# Mutating a minibinder against ribonuclease P protein

The target is the ribonuclease P protein component from Pseudomonadota.

Target sequence: MKVSSLKGNAKFDSIFISNDYQIQAGPFKILLKKNRTNDLSLGLIIPKKKIALASNRNFVKRRVREIIRNEKFLGHDIIFLVKQKIKDFDKTKVKNHINNLKRKLESISNATQSNQ

Starting binder: MNEELLKALFNLYGINPEGKPELVKLIEKEIEKYRKANSSEAATELIEVIDDYLEEEKKKEQQ

Predicted structure:
């Protein structure tokens, strides 16, 4: 299943301004908005001031793409962002936070798909 | 147009835009750059400019 990058600034604006759901786990936040297609798009906002090393930013990017790669999230545009600085990057803690985001996403997806 | 996104960005940071005209102008300018860009990094660059400004303001307050 393909996870597209968010294209065009209008989708980014729309998600920031009027998202359907916001979920948070540790220093991470996801904004979720239904789109009018059956596509799955992801925008990643991972500021270098919050995660300094490029290898650590790439670790987060890979984990986030993995957790959202699910047929349950088709028809959604998603922003993932790092809200808090991570001074001592611990891969285990980061994985746990991202897994918590996954659980919350699945809970939202199950609720919206229960009528299908 | 820019006002809706600017408000959303200030809410993201938990910051009231009143009394911060320089930050408002910076964000408005960077929103225009972001909207002209067709890049997956454009949103991160917008956030990084805001982060840099706020970090510099924090340094001034600590001195």
């Amino acid at each position: 299943m393909k996870v597209s990058s968010l294209k065009g600034n209008a989708k980014f604006d729309s998600i920031f301004i009027s998202n359907d759901y916001q979920i948070q786990a540790g220093p991470f936040k996801i904004l979720l908005k239904k789109n009018r297609t059956n596509d799955l798009s992801l925008g990643l906002i991972i500021p270098k001031k919050k995660i300094a090393l490029a290898s650590n930013r790439n670790f987060v990017k890979r984990r986030v793409r993995e957790i959202i790669r699910n047929e349950k999230f088709l028809g959604h545009d998603i922003i993932f962002l790092v809200k808090q600085k991570i001074k001592d990057f611990d891969k285990t803690k980061v994985k746990n936070h991202i897994n918590n985001l996954k659980r919350k996403l699945e809970s939202i997806s199950n609720a919206t798909q229960s009528n299908q | 147009m820019n006002e809706e996104l600017l408000k959303a960005l200030f809410n993201l940071y938990g910051i009231n835009p009143e009394g911060k005209p320089e930050l408002v102008k910076l964000i408005e300018k960077e929103i225009e750059k972001y909207r002209k860009a067709n890049s997956s990094e454009a949103a991160t660059e917008l956030i990084e400019v805001i982060d840099d400004y706020l970090e510099e303001e924090k340094k001034k307050e600590q001195q």

All structures and binding outcomes here are computed predictions, not measurements.

## Trial 1: Asn38Ser, Ala43Trp

Problem: Determine whether the Asn38Ser/Ala43Trp variant retains, exceeds, or falls short of the starting binder's predicted binding.

Solution: Retains it, and the start remains the baseline. Tryptophan keeps alanine's contacts with target Phe12 and Ile45 and adds Phe16. Binder Ile47 loses target Ile45, however, perhaps cancelling the gain.

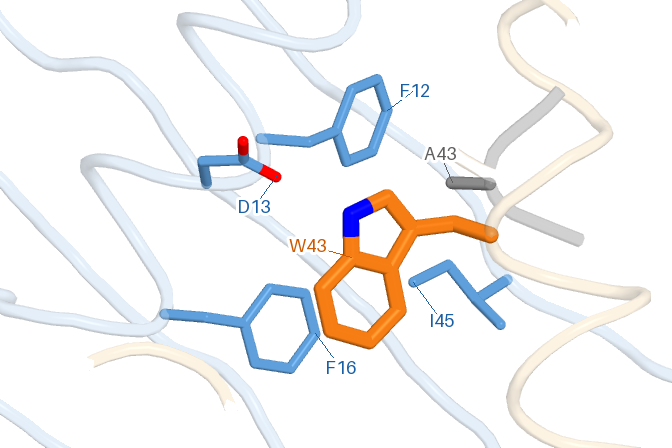
Ala43Trp (old side chain gray, new orange) with target Phe12, Asp13, Phe16 and Ile45 (blue). In every panel, a dashed line is a polar contact in that particular model; the text follows the consensus of the predictions, so the two can differ.

## Trial 2: Glu4Lys, Leu12Ala

Problem: Is predicted binding preserved, improved, or reduced following Glu4Lys and Leu12Ala?

Solution: Reduced, and the binder cannot be placed reliably. In the baseline, Glu4 meets target Ile17, and Leu12 nestles against target Phe16, Leu81 and Lys83. Alanine probably leaves that largely hydrophobic site underfilled, though neither mutation is tested alone.

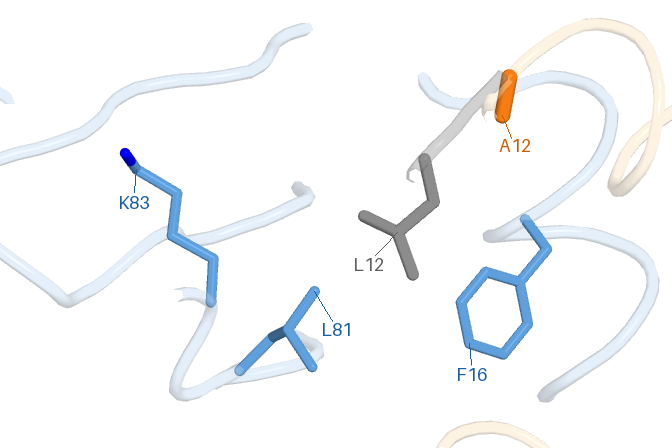
Leu12Ala with target Phe16, Leu81 and Lys83.

## Trial 3: Leu9Ile, Glu55Ile

Problem: If built, would the Leu9Ile/Glu55Ile variant be expected to outbind the baseline?

Solution: Probably not; they'd be even. Position 9 loses a marginal contact with target Phe16, and position 55 its salt bridge to target Lys49, suggesting neither is essential here.

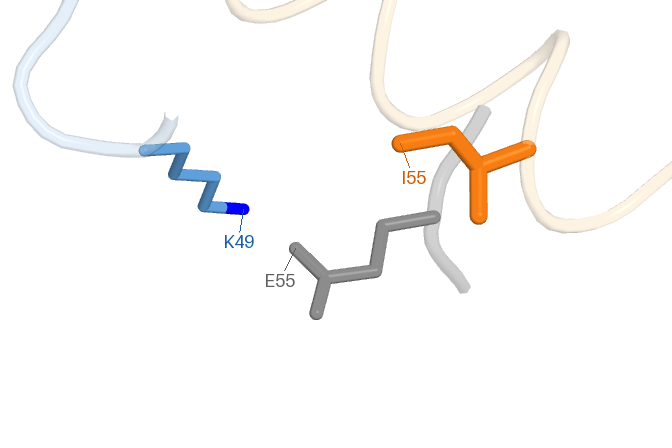
Glu55Ile with target Lys49.

## Trial 4: Ser40Glu, Asp51Leu

Problem: Determine whether Ser40Glu/Asp51Leu retains, exceeds, or falls short of the baseline's modelled binding.

Solution: Exceeds it, becoming the baseline. On helix 3, Ser40 only grazes target Leu44, whereas the longer glutamate rests against target Leu6 and Phe12. Leu51 gives up a salt bridge to target Lys50, but binder Glu55 takes it over. Either mutation could be responsible.

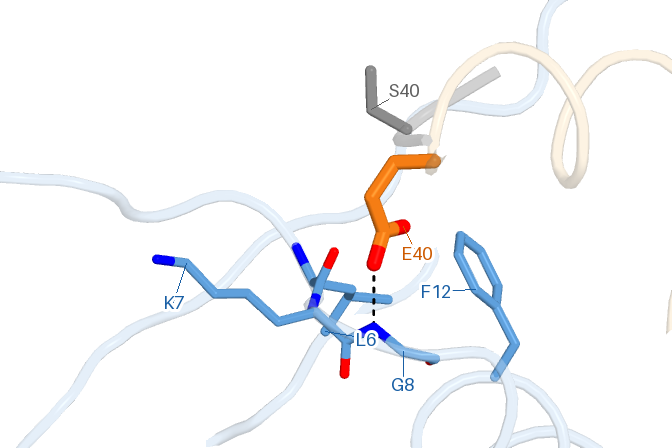
Ser40Glu with target Leu6, Lys7, Gly8 and Phe12.

## Trial 5: Ala43Met, Glu48Ser, Leu51Lys

Problem: Is computed binding preserved, improved, or reduced following Ala43Met, Glu48Ser and Leu51Lys?

Solution: Reduced. Met43 reaches target Phe12, Phe16 and Ile45, but Ser48 loses glutamate's contact with target Ile45, and Lys51 sits beside target Lys50. Repulsion between the lysines may outweigh the added packing.

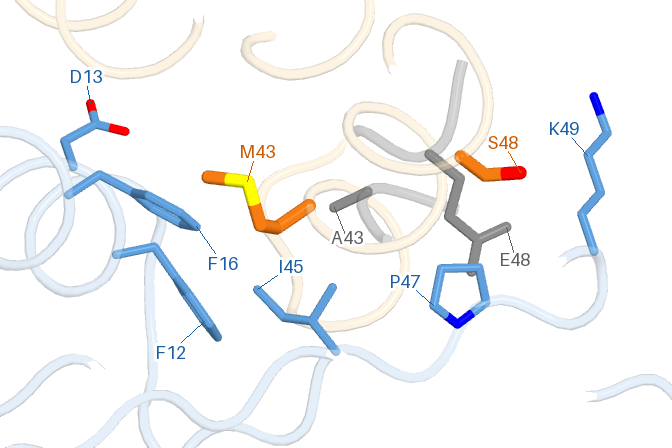
Ala43Met and Glu48Ser with target Phe12, Phe16, Ile45 and Pro47, the old binder overlaid on the new pose.

## Trial 6: Glu4Lys, Ala37Asp

Problem: Would a binder carrying Glu4Lys and Ala37Asp be predicted to beat the baseline?

Solution: Most likely, yes, and both are carried forward. Lys4 still meets target Ile17, and loop residue 37 still skims target Asn9. Contacts elsewhere come and go without clearly explaining the gain. Lys4's acceptability here points toward Leu12Ala as trial 2's problem.

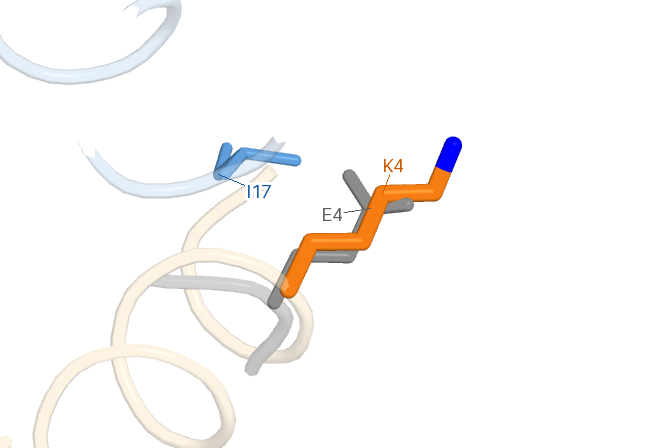
Glu4Lys with target Ile17.

## Trial 7: Ile31Lys, Glu40Ser, Glu55Ser

Problem: Determine whether Ile31Lys/Glu40Ser/Glu55Ser matches, exceeds, or trails the baseline's predicted binding.

Solution: Trails it. Position 40 trades target Ser5 and Phe12 for a hydrogen bond to target Gly8's backbone, and position 55 loses its salt bridge to target Lys50. Residue 31 stays off the interface, though lysine there might disturb the binder's fold.

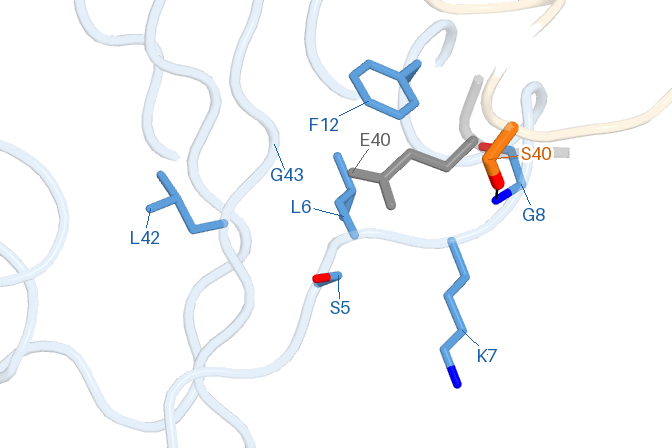
Glu40Ser with target Ser5, Gly8 and Phe12.

## Trial 8: Met1Pro, Ala8Gly

Problem: Is modelled binding preserved, improved, or reduced following Met1Pro and Ala8Gly?

Solution: Reduced. Both positions lose faint contact with target Ile17, and binder Leu5 stops leaning on it. Glycine may loosen helix 1, but these small changes leave the cause uncertain.

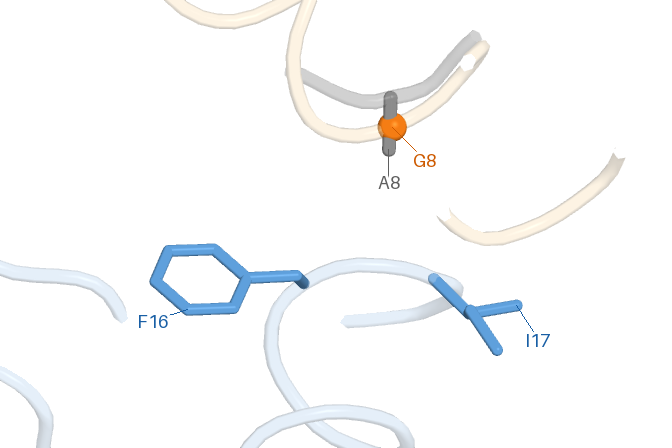
Ala8Gly with target Phe16 and Ile17.

## Trial 9: Tyr13Phe, Asn38Asp, Glu55Asp

Problem: Assuming Tyr13Phe/Asn38Asp/Glu55Asp were built, would it be expected to outbind the baseline?

Solution: Most likely, yes; it becomes the baseline. Phe13 forfeits tyrosine's hydrogen bonds to target Lys50 and Lys83, while binder Leu12 gains target Leu31. Asp38 keeps the hydrogen bonds to target Asn9, and Asp55 the bridge to target Lys50. Asp38's added charge may suit this basic target, but no mutation is isolated.

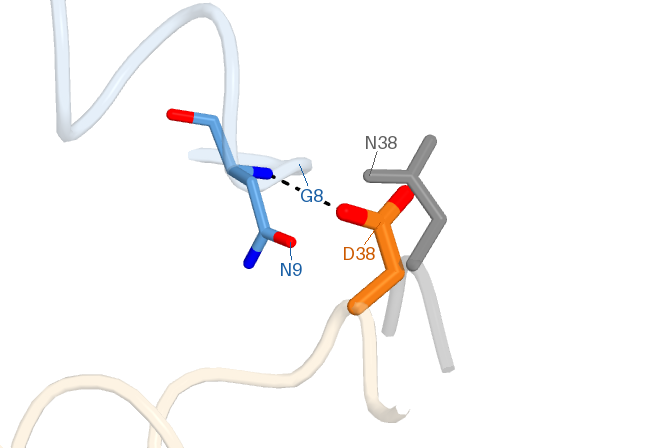
Asn38Asp with target Gly8 and Asn9.

## Trial 10: Asp37Ala, Leu51Gln, Asp55Glu

Problem: Determine whether Asp37Ala/Leu51Gln/Asp55Glu retains, exceeds, or falls short of the baseline's computed binding.

Solution: Falls short of it. Ala37 loses a backbone hydrogen bond to target Asn9. Gln51 swaps leucine's packing against target Lys83 for a hydrogen bond to target Val82's backbone. Glu55 still pairs with target Lys50, making the other mutations likelier causes.

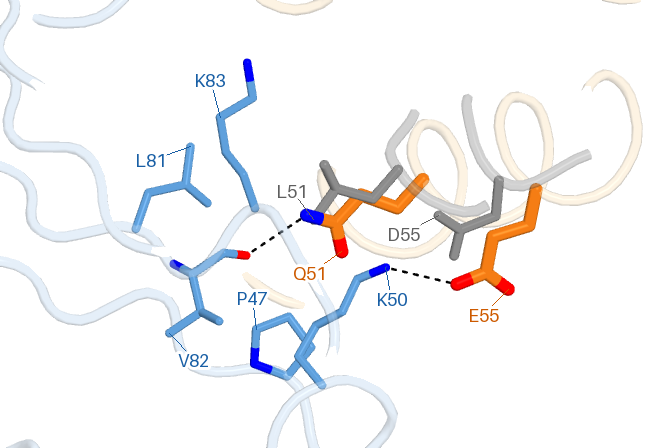
Leu51Gln and Asp55Glu with target Lys50, Val82 and Lys83.

## Trial 11: Phe13His, Ala43Gly

Problem: Is predicted binding preserved, improved, or reduced following Phe13His and Ala43Gly?

Solution: Greatly reduced. Gly43 lacks the methyl that rests on target Phe12, His13 loses a glancing contact with target Leu81, and binder Leu12 leaves target Phe16. Weaker hydrophobic packing at both target phenylalanines plausibly explains the drop.

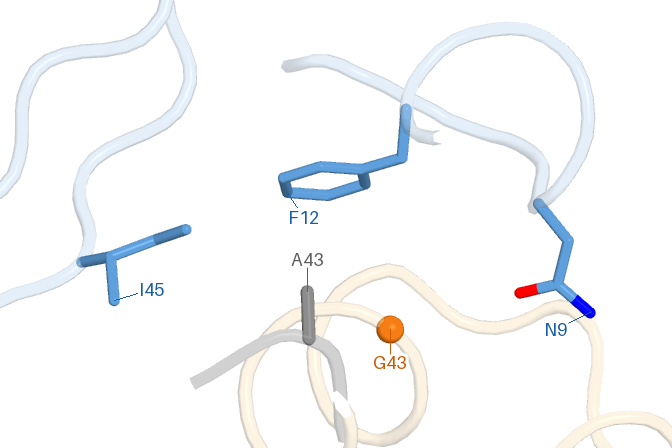
Ala43Gly with target Asn9, Phe12 and Ile45.

## Trial 12: Met1Pro, Ile47Val

Problem: If built, would Met1Pro/Ile47Val be expected to bind better than the baseline?

Solution: Probably not; they'd be even, so the baseline stands. Neither residue at position 1 engages the target steadily, and valine, though smaller, still reaches target Phe16 and Ile45.

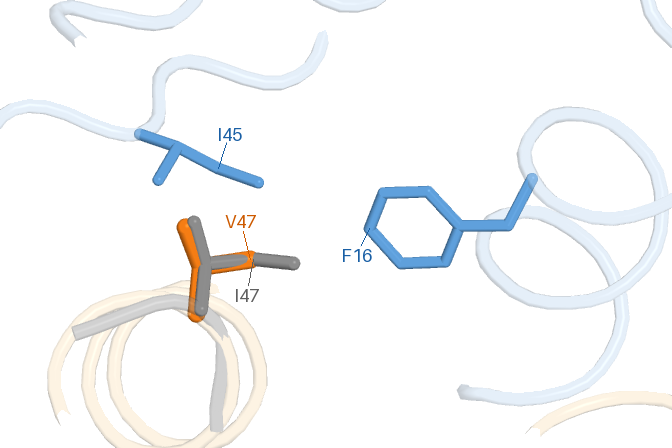
Ile47Val with target Phe16 and Ile45.

## Trial 13: Ala8Gly, Ile47Val

Problem: Determine whether Ala8Gly/Ile47Val retains, exceeds, or falls short of the baseline's modelled binding.

Solution: Retains it, without being adopted. Gly8 only brushes target Ile17, where alanine sits snugly, and Val47 keeps isoleucine's partners. Both mutations from trial 8 are now tolerated separately, suggesting that loss depends on their combination or the earlier baseline.

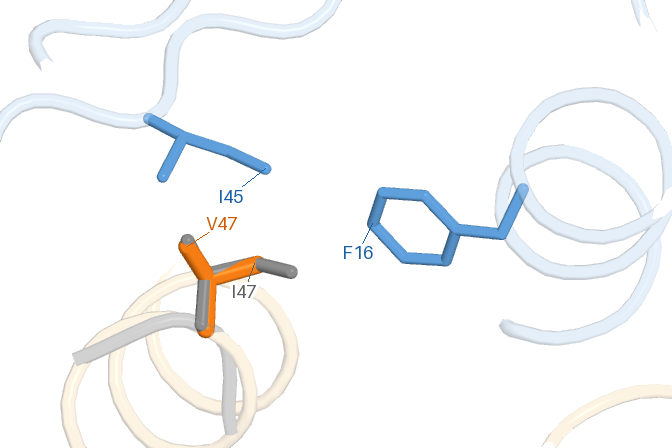
Ile47Val beside target Phe16 and Ile45.

## Trial 14: Ala8Val, Leu9Lys, Tyr34Phe

Problem: Is computed binding preserved, improved, or reduced following Ala8Val, Leu9Lys and Tyr34Phe?

Solution: Sharply reduced, with no trustworthy model of the complex. Judging from baseline contacts, Val8 could crowd target Ile17, Lys9 would bring charge against target Phe16, and Phe34 lacks a hydroxyl for bonding near target Asn9 and Asp13. Any could contribute.

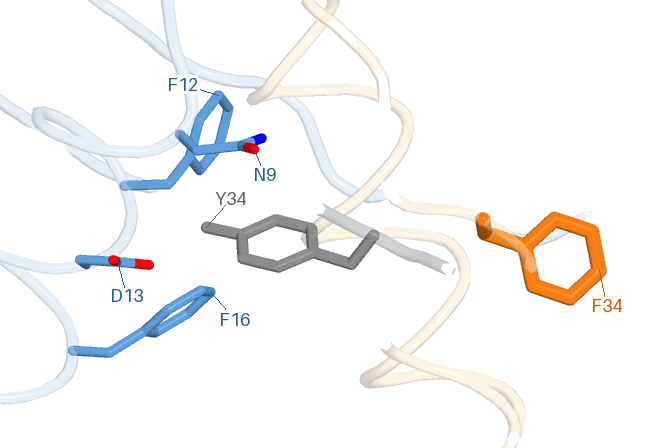
Tyr34Phe with target Asn9, Phe12, Asp13 and Phe16, the variant overlaid on the baseline pose.

## Trial 15: Glu45Lys, Ile47Val

Problem: Would a binder carrying Glu45Lys and Ile47Val be predicted to beat the baseline?

Solution: Probably not; they'd be level, and neither mutation is kept. Binder position 45 has no lasting target contact with either charge, and Val47 again meets target Phe16 and Ile45.

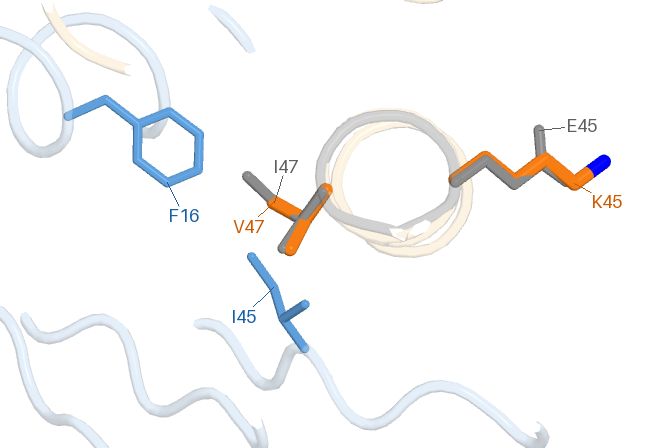
Ile47Val and Glu45Lys with target Phe16 and Ile45.

## Trial 16: Tyr34Gly, Asp38Asn

Problem: Determine whether Tyr34Gly/Asp38Asn matches, exceeds, or trails the baseline's predicted binding.

Solution: Trails it. Gly34 loses target Asn9 and Asp13, and Asn38 loses target Gly8 and Asn9. Since Asn38 makes those contacts in an earlier baseline, removing the tyrosine is the likelier cause.

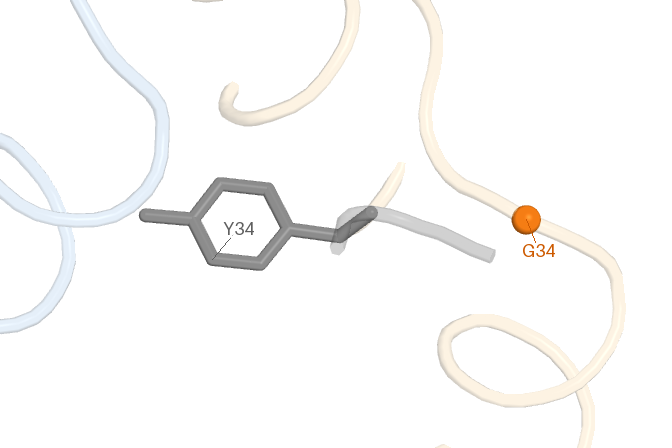
Tyr34Gly, the old binder overlaid on the new pose, with no target residue near enough to draw.

## Trial 17: Ile15Val, Lys29Glu, Ile47Val

Problem: Is modelled binding preserved, improved, or reduced following Ile15Val, Lys29Glu and Ile47Val?

Solution: Reduced. Val47, tolerated earlier, keeps its contacts, and binder positions 15 and 29 remain off the interface. Binder Asp37 loses its hydrogen bond to target Asn9, hinting at an indirect effect, but the contacts give no clear explanation.

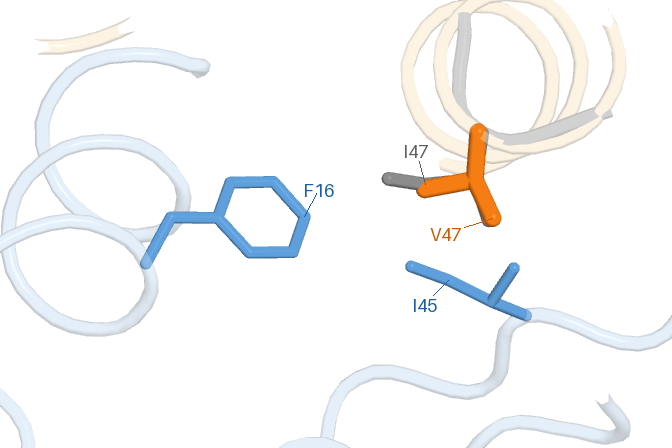
Ile47Val near target Phe16 and Ile45.

## The resulting design

The best design comes from trial 9 and carries Glu4Lys, Tyr13Phe, Ala37Asp, Asn38Asp, Ser40Glu, Asp51Leu and Glu55Asp. Its predicted binding is far better than the starting binder's, and its interface is modelled with confidence.

Final binder: MNEKLLKALFNLFGINPEGKPELVKLIEKEIEKYRKDDSEEAATELIEVILDYLDEEKKKEQQ

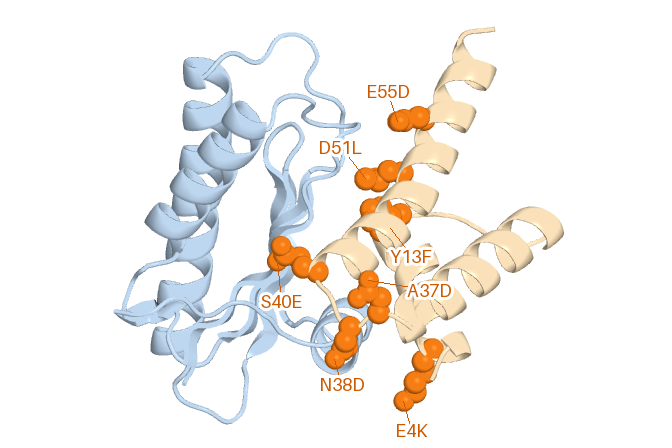
The final complex, target pale blue and binder pale orange, with side chains that differ from the start as orange spheres.

## What this target wants

The predictions favor a hydrophobic center: binder Leu5, Leu9, Leu12, Ala43 and Ile47 covering target Phe12, Phe16, Ile17, Leu31 and Ile45. Valine also serves at 47, while extra bulk at 43 shows no advantage.

Around that center, they favor binder Tyr34, Asp37 and Asp38 hydrogen-bonding to target Asn9, and Arg35 pairing with target Asp13. On helix 3, they prefer glutamate at 40 reaching target Phe12, leucine at 51 against target Lys50 and Lys83, and acids at 52 and 55 facing target Lys49 and Lys50.

They disfavor variants that strip side chains from binder positions 12, 34 or 43, or put lysine at 9 or 51. Because every trial combines mutations, these preferences at individual positions remain inferences.